# Side-chain requirements for a nanobody directed at a glyoxalase-family protein

The target was a bacterial protein of the glyoxalase/bleomycin resistance protein/dioxygenase family. The site addressed by the binder, a nanobody (VHH), consisted mostly of loops and combined prolines and other nonpolar residues with several acidic side chains.

Target sequence: MDYKFSHIGIPTTENKNWDGFYEPGKIHYTEFNKDEYSIEWVKFDADSPMPELMRTVPHVAYFVDNMEDALQGKDILVDTFSPAEGVRVAFIKHNGTPVEFMEVKE

Starting nanobody sequence: EVQLVESGGGLVQPGGSLTLSCAASGSIASAFYLAWYRQAPGKKRELVAEISYVGTTTYMDSVKGRFTISRDNAKNSVYLQMNSLRAEDTAVYYCAALFLTDEDTLKKHWGQGTLVTVSS

Structure prediction before any mutation:
Amino acid sequence: MDYKFSHIGIPTTENKNWDGFYEPGKIHYTEFNKDEYSIEWVKFDADSPMPELMRTVPHVAYFVDNMEDALQGKDILVDTFSPAEGVRVAFIKHNGTPVEFMEVKE
Amino acid sequence: EVQLVESGGGLVQPGGSLTLSCAASGSIASAFYLAWYRQAPGKKRELVAEISYVGTTTYMDSVKGRFTISRDNAKNSVYLQMNSLRAEDTAVYYCAALFLTDEDTLKKHWGQGTLVTVSS
């Protein structure tokens, strides 16, 4: 399986100049592609439906060619969903650390 | 624990319409996402439509403008309105939901499926 590094997501309680709000997850975020270090800063509203692990522990994100292959045998934290058209996302736990897989269709 | 039961599948002519229903045995108000998937013979299961708990929807390209996903939290149900049906829409349709478990994970739950056949 080829993993292509994308970004690091770091949860914070500080207010920042947010680039967007992902309403289904109640997540305010900065765009990692604008960051010198490829960091996505995220702040979860109190009513977020996301697992507590995601709200408290940084995650590392990778592009994958095939989501089903990437998830085979993995410890699922958030099973596959589509935050945008042509994009599938899932999170696994790796030694207590969230790892995000992103599958993007061209 | 939560059971999802699909209904409304059947045989329909091209250009016809069908409404699929998915009833949950528990509350769907807290489900992160509710979705319809489909699987044609010999094909991989694919996402058709998804709706979040705040009502944000996503559709696969080939069904946009023809299919509408909706949810009714009071009835613990999710629906798929399918219009302008084509032969390529023939598949078993599955209801799916992401619920937060006691293990702090969002796991997908599946229904048993309902068959939709579009044929003249």

Residues were numbered sequentially along each chain, not by an antibody scheme. Three stretches of the target formed the site: one around Y22 and P24, another from P49 to L53, and a long loop from I76 to E85. All structures and binding outcomes described here were computational predictions based on a model's assessment of the interface, not measurements. Each nanobody mutant was made from and compared with the current lead, initially the starting design.

## 1. F32G

The binder's F32, in CDR1, lay against target P24, P49, M50 and F81. Replacing it with glycine made predicted binding far weaker, and the starting design was retained. The mutant could not be placed reliably on the target. Since the ring had bridged all three stretches of the site, its removal probably emptied a central part of the interface, and glycine may also have loosened CDR1.

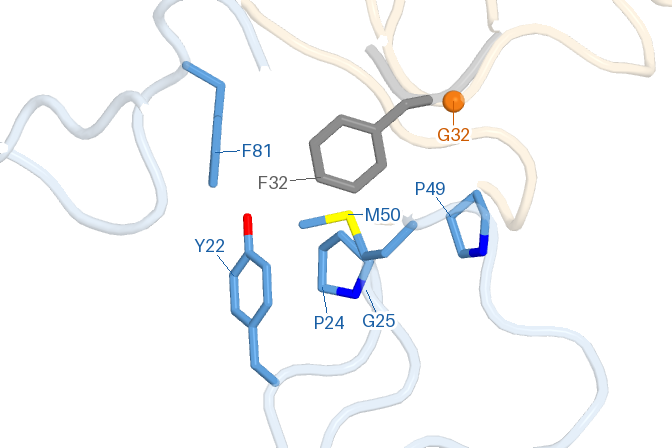
F32G beside target P24, P49, M50 and F81, with the old side chain in gray, the new residue in orange and target residues in blue. Dashes in these pictures mark polar contacts in a single prediction; the text follows the consensus of the predictions, so the two can differ.

## 2. D104F

In CDR3, D104 touched target P51 and E52 and hydrogen-bonded to the backbone of E52 and L53. The phenylalanine mutant ranked far worse and was set aside. No dependable binding geometry emerged, but a phenyl ring cannot reproduce the hydrogen bonds of a carboxylate, and it may also have been too bulky.

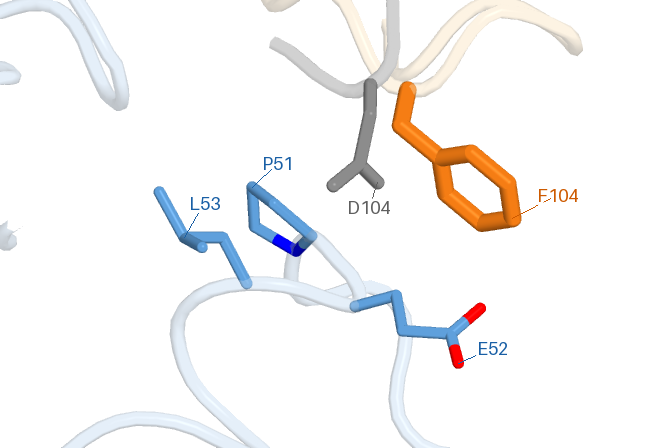
D104F laid onto the earlier design's pose, near target P51, E52 and L53.

## 3. D104L

The same aspartate, with its hydrogen bonds to the target backbone, was next changed to leucine. This mutant was also a far poorer predicted binder, with an uncertain placement, so D104 stayed. Leucine branches much as aspartate does but is nonpolar, which suggested that lost polar contacts, more than aromatic bulk, underlay both results.

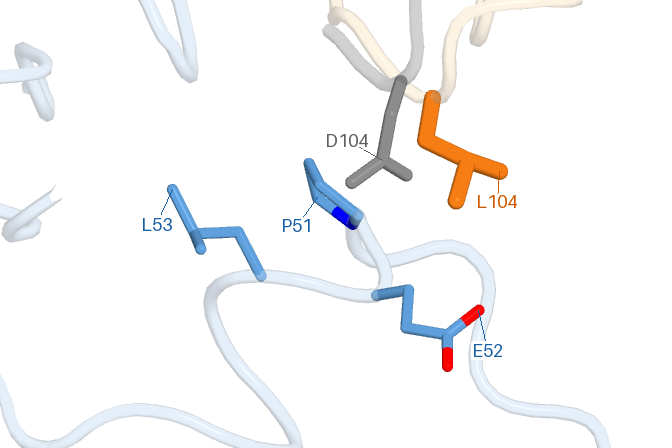
D104L superimposed on the earlier design's pose, with target P51, E52 and L53.

## 4. T58V

T58 in CDR2 only grazed target S82, A84 and E85. With valine in its place the design ranked better, and it became the current lead. V58 packed against all three residues, while binder E50 gained packing against target S82. Exchanging a hydroxyl for a methyl group preserved the branched shape and apparently allowed closer engagement of the long loop.

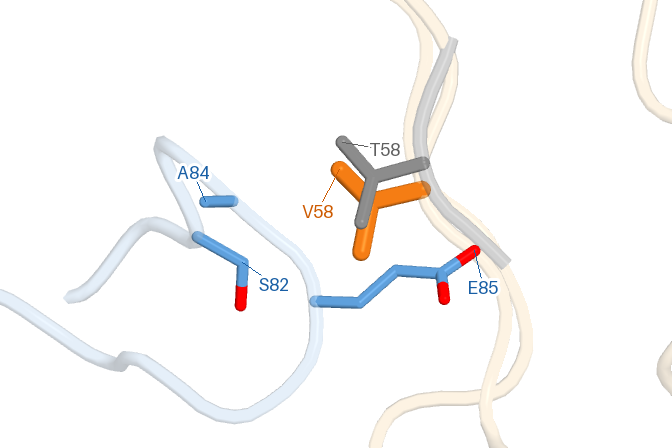
T58V alongside target S82, A84 and E85.

## 5. F99L and L106Y

Two CDR3 residues changed together, F99 to leucine and L106 to tyrosine. F99 had no persistent target contact, whereas L106 rested on target M50, P51 and V78 and formed backbone-to-backbone hydrogen bonds with L77 and D79. Predicted binding was stronger, and both mutations joined T58V in the current lead.

Y106 kept the backbone pairing and the packing on P51 and V78, and traded the M50 contact for a hydrogen bond to the backbone of target P49. L99 still made no steady contact. Among other shifts, binder L98 reached target F81 and binder L100 left P51. Tyrosine's combination of ring and hydroxyl offered a plausible explanation, but neither mutation was tested alone, so neither could be given the credit.

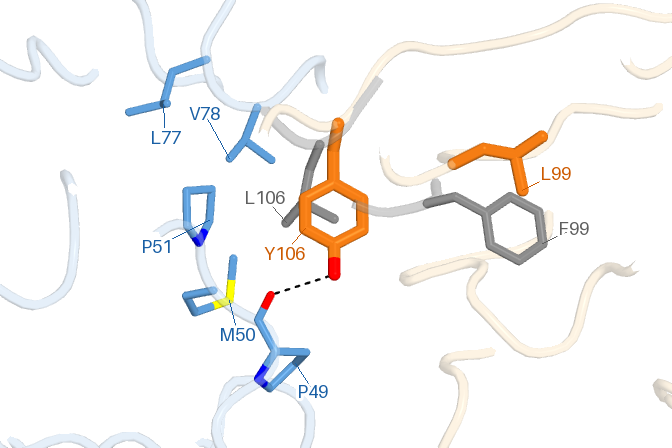
L106Y and F99L, with target P49, M50, P51, L77 and V78.

## 6. Y53W and K107P

Y53 in CDR2, which contacted target P24 and P49, became tryptophan, and K107 in CDR3, which contacted target I76, became proline. The pair was predicted to be severely damaging and was not kept. Its position on the target was unresolved. Proline might have distorted the backbone pairing of the adjacent Y106, or tryptophan might have crowded the target's prolines; the two effects could not be separated.

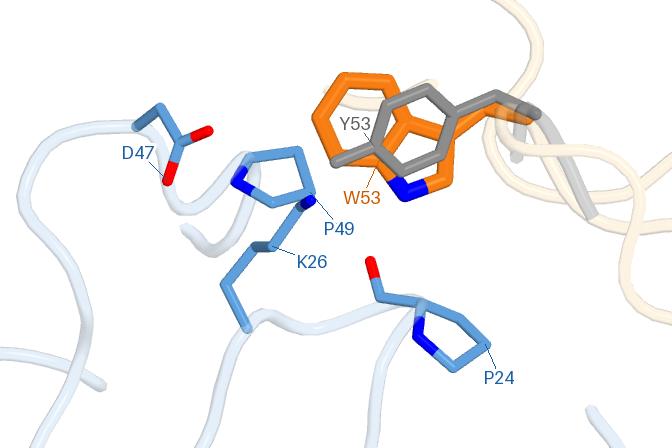
Y53W laid onto the earlier design's pose, near target P24, K26, D47 and P49.

## 7. Y106M

Methionine replaced binder Y106, which had packed on target P51 and V78 and hydrogen-bonded to the P49 backbone. Predicted binding was essentially unchanged, and tyrosine remained in the current lead. M106 lay against target P49, M50 and V78 and preserved the backbone pairing with L77 and D79, while binder Y33 and E50 gained hydrogen bonds to target S82. The bond to P49 thus appeared dispensable when nonpolar packing and backbone pairing were maintained.

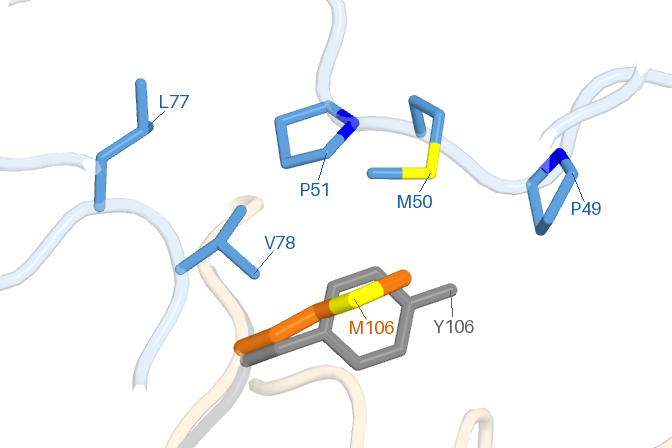
Y106M among target P49, M50, P51, L77 and V78.

## 8. Y59D and Y106R

Y59 in CDR2, in only marginal contact with target E85, became aspartate, while Y106, seated on target P51 and V78, became arginine. The result was a far poorer predicted binder, and neither mutation was carried forward. D59 put a negative charge near that of E85. R106 touched target P51 and L77 and kept the backbone bond to D79, but lost the V78 packing and the hydrogen bonds to P49 and L77. Repulsion, a charged group in a largely nonpolar setting, or both could have been responsible.

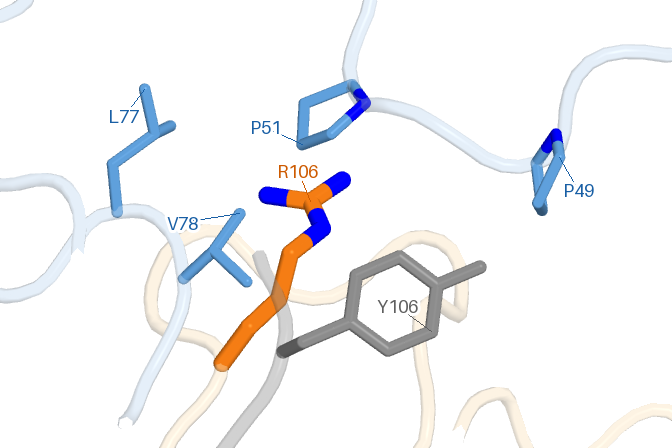
Y106R beside target P49, P51, L77 and V78.

## 9. V58N

Binder V58, which by now contacted target A84 and E85, was changed to asparagine. The mutant ranked about level with the current lead, which kept valine. N58 instead packed against target S82 and hydrogen-bonded to its backbone, and binder E50 lost contact with target F81. This position seemed able to engage the loop through either polar or nonpolar contacts.

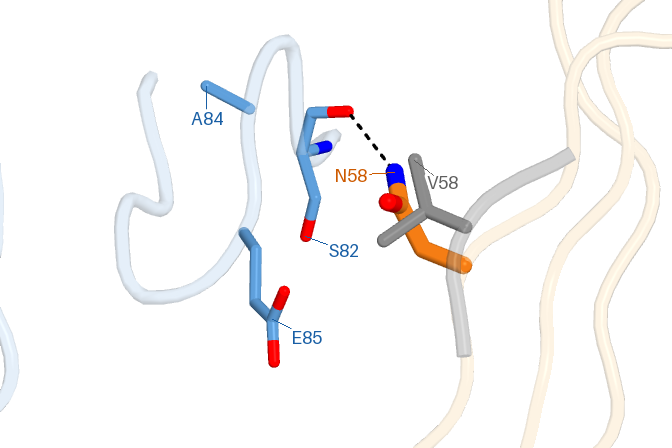
V58N next to target S82, A84 and E85.

## 10. Y53F

This mutation removed the hydroxyl from binder Y53, which sat against target P24 and P49. It was predicted to be tolerated, with no clear advantage, and was not adopted. F53 contacted the same prolines, suggesting that the hydroxyl had contributed little.

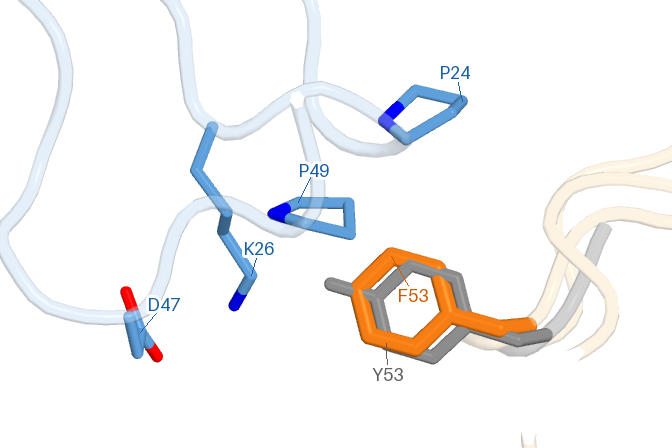
Y53F with target P24, K26, D47 and P49.

## 11. T105Q

T105 in CDR3 leaned on target L77. Substituting glutamine left predicted binding much as it was, and the current lead stood. Q105 retained that contact and added hydrogen bonds to target D75 and the I76 backbone. These bonds may simply have replaced similar ones to water, or been offset by the cost of ordering a longer side chain.

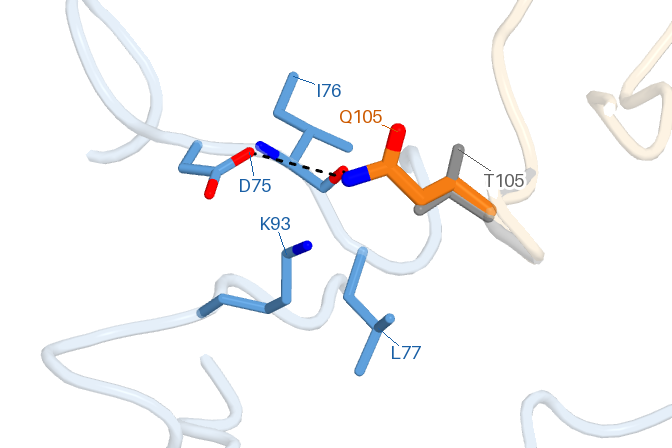
T105Q near target D75, I76, L77 and K93.

## 12. Y53F and Y106N

Y53F, at the position contacting target P24 and P49, was combined with asparagine in place of Y106, which lay on target P51 and V78. Predicted binding was far weaker, and the mutant was discarded. It yielded no trustworthy pose. Because Y53F alone had been neutral in the same background, Y106N was the likely cause. A short polar side chain presumably could not supply the packing that tyrosine and methionine provided.

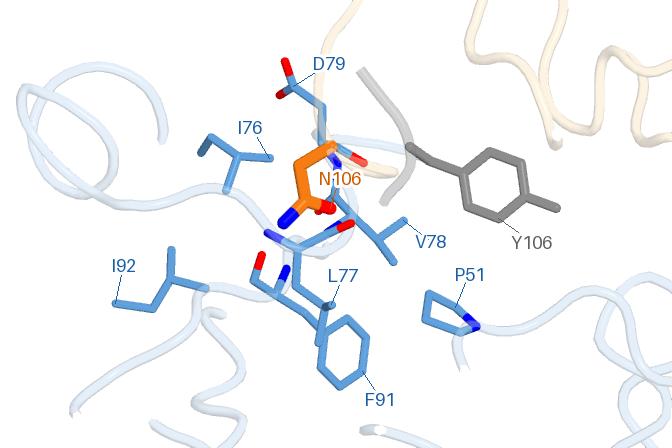
Y106N laid onto the earlier design's pose, with target residues including P51, L77, V78 and D79.

## 13. S52L

The small CDR2 residue S52, which touched target P24, was enlarged to leucine. The mutant ranked far worse, so serine was retained. L52 still touched P24, but binder Y33 lost its hydrogen bond to target Y22, and binder F32 and E50 lost contact with target G25 and F81, respectively. The extra bulk probably displaced neighbouring parts of the interface.

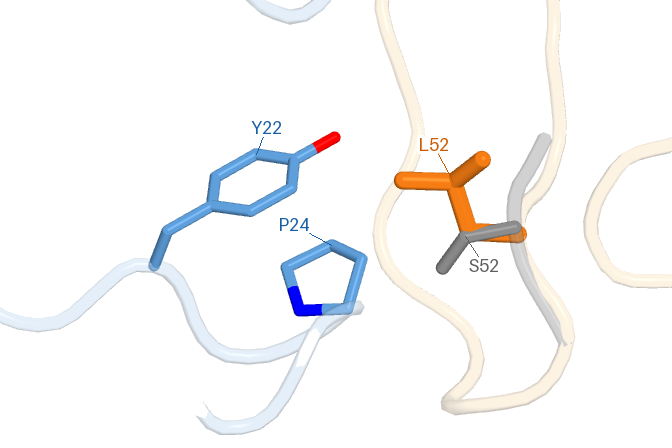
S52L beside target Y22 and P24.

## 14. Y53N

Asparagine replaced binder Y53, removing the ring that lay against target P24 and P49. The mutation was predicted to be advantageous and entered the current lead alongside T58V, F99L and L106Y. N53 gave up P49 but kept its packing on P24 and formed a hydrogen bond to that residue's backbone. Binder F32 exchanged target G25 for Y22 and V78, and binder Y33 gained a hydrogen bond to the backbone of target S82. The short amide apparently reached a backbone group that neither aromatic residue had engaged, and may have let CDR1 settle more closely.

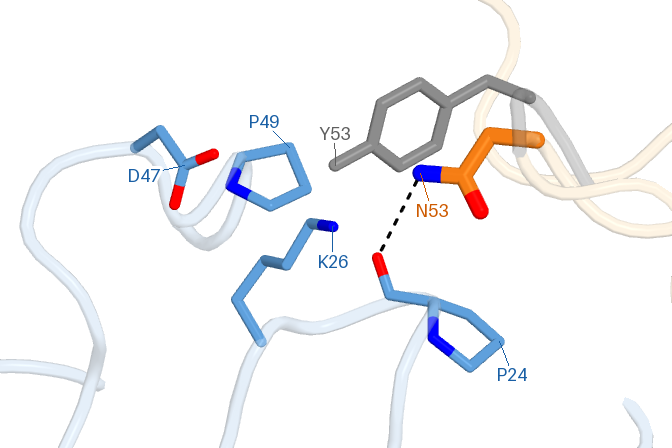
Y53N among target P24, K26, D47 and P49.

## 15. F32Y and S52L

Binder F32, now surrounded by target Y22, P24, M50, V78 and F81, became tyrosine, and S52, beside target P24, again became leucine. This combination was a far poorer predicted binder and was dropped. Y32 hydrogen-bonded to Y22 and contacted P49 but no longer V78, while L52 stayed on P24. Binder Y33 lost its hydrogen bonds to target Y22 and S82. S52L had been severely damaging in the previous lead and might have sufficed here, leaving the effect of F32Y undetermined.

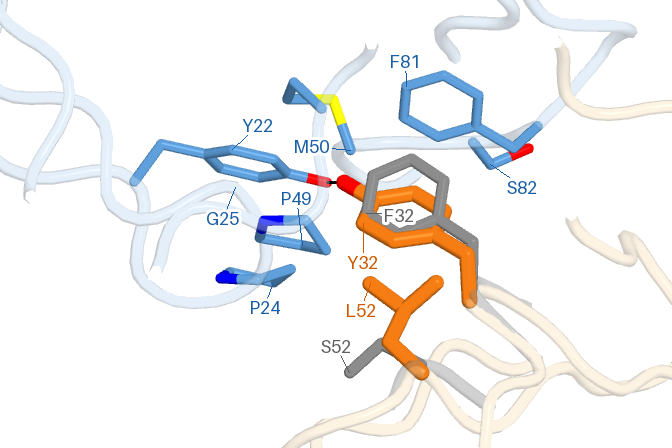
F32Y and S52L, with target residues including Y22, P24, M50, F81 and S82.

## 16. S52G

Changing binder S52 to glycine removed the side chain that touched target P24. Predicted binding was weaker, and the current lead was unchanged. G52 made no lasting target contact, binder F32 withdrew from target Y22 and V78, and binder Y33 lost its bond to the backbone of target S82. Together with the leucine result, this suggested a narrow size preference, with serine large enough to reach P24 without disturbing its neighbours.

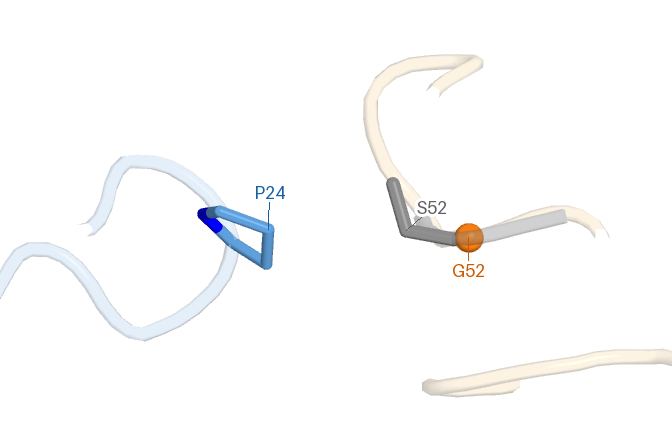
S52G next to target P24.

## 17. N53L

Leucine replaced binder N53, which both packed on target P24 and hydrogen-bonded to its backbone. The mutant ranked worse, and asparagine was kept. L53 contacted target P49 instead, while binder F32 lost target V78 and binder Y33 lost target S82. As the two side chains are broadly similar in shape, the advantage of asparagine probably depended on its polar amide as well as its size.

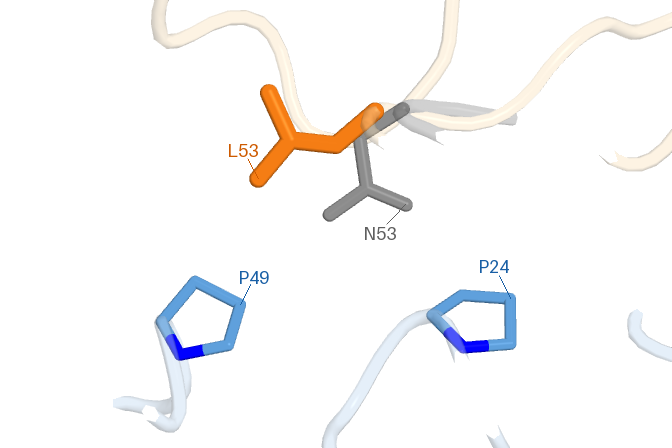
N53L with target P24 and P49.

## The final design and the preferences of the site

The best design overall was mutant 14, carrying Y53N, T58V, F99L and L106Y. It was a far better predicted binder than the starting design, and its interface was modelled with confidence.

Final nanobody sequence: EVQLVESGGGLVQPGGSLTLSCAASGSIASAFYLAWYRQAPGKKRELVAEISNVGTTVYMDSVKGRFTISRDNAKNSVYLQMNSLRAEDTAVYYCAALLLTDEDTYKKHWGQGTLVTVSS

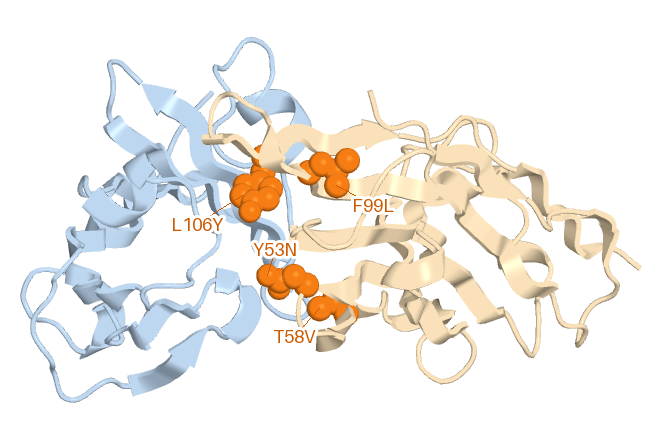
The whole final complex, with the target in pale blue, the binder in pale orange and the side chains that differ from the start as orange spheres.

The predictions favoured a nonpolar centre supported by hydrogen bonds to the target's backbone. In the binder, F32 bridged the three stretches of the site, and Y33, though never varied, bonded to target Y22 and S82. Position 104 favoured aspartate, which bonded to the backbone at target E52. Position 106 suited a sizeable, largely nonpolar residue such as tyrosine or methionine, packing on target V78 while its backbone paired with L77 and D79. Beside target P24, compact polar residues ranked best: serine at binder position 52 and asparagine at 53. Positions 58 and 105 were more permissive, accepting valine or asparagine and threonine or glutamine, respectively.

The predictions argued against glycine at binder position 32, hydrophobic replacements at 104, leucine or glycine at 52, leucine in place of N53 and, most likely, asparagine at 106. Y53W with K107P, and Y59D with Y106R, were disfavoured as pairs, although the part played by each mutation remained unknown.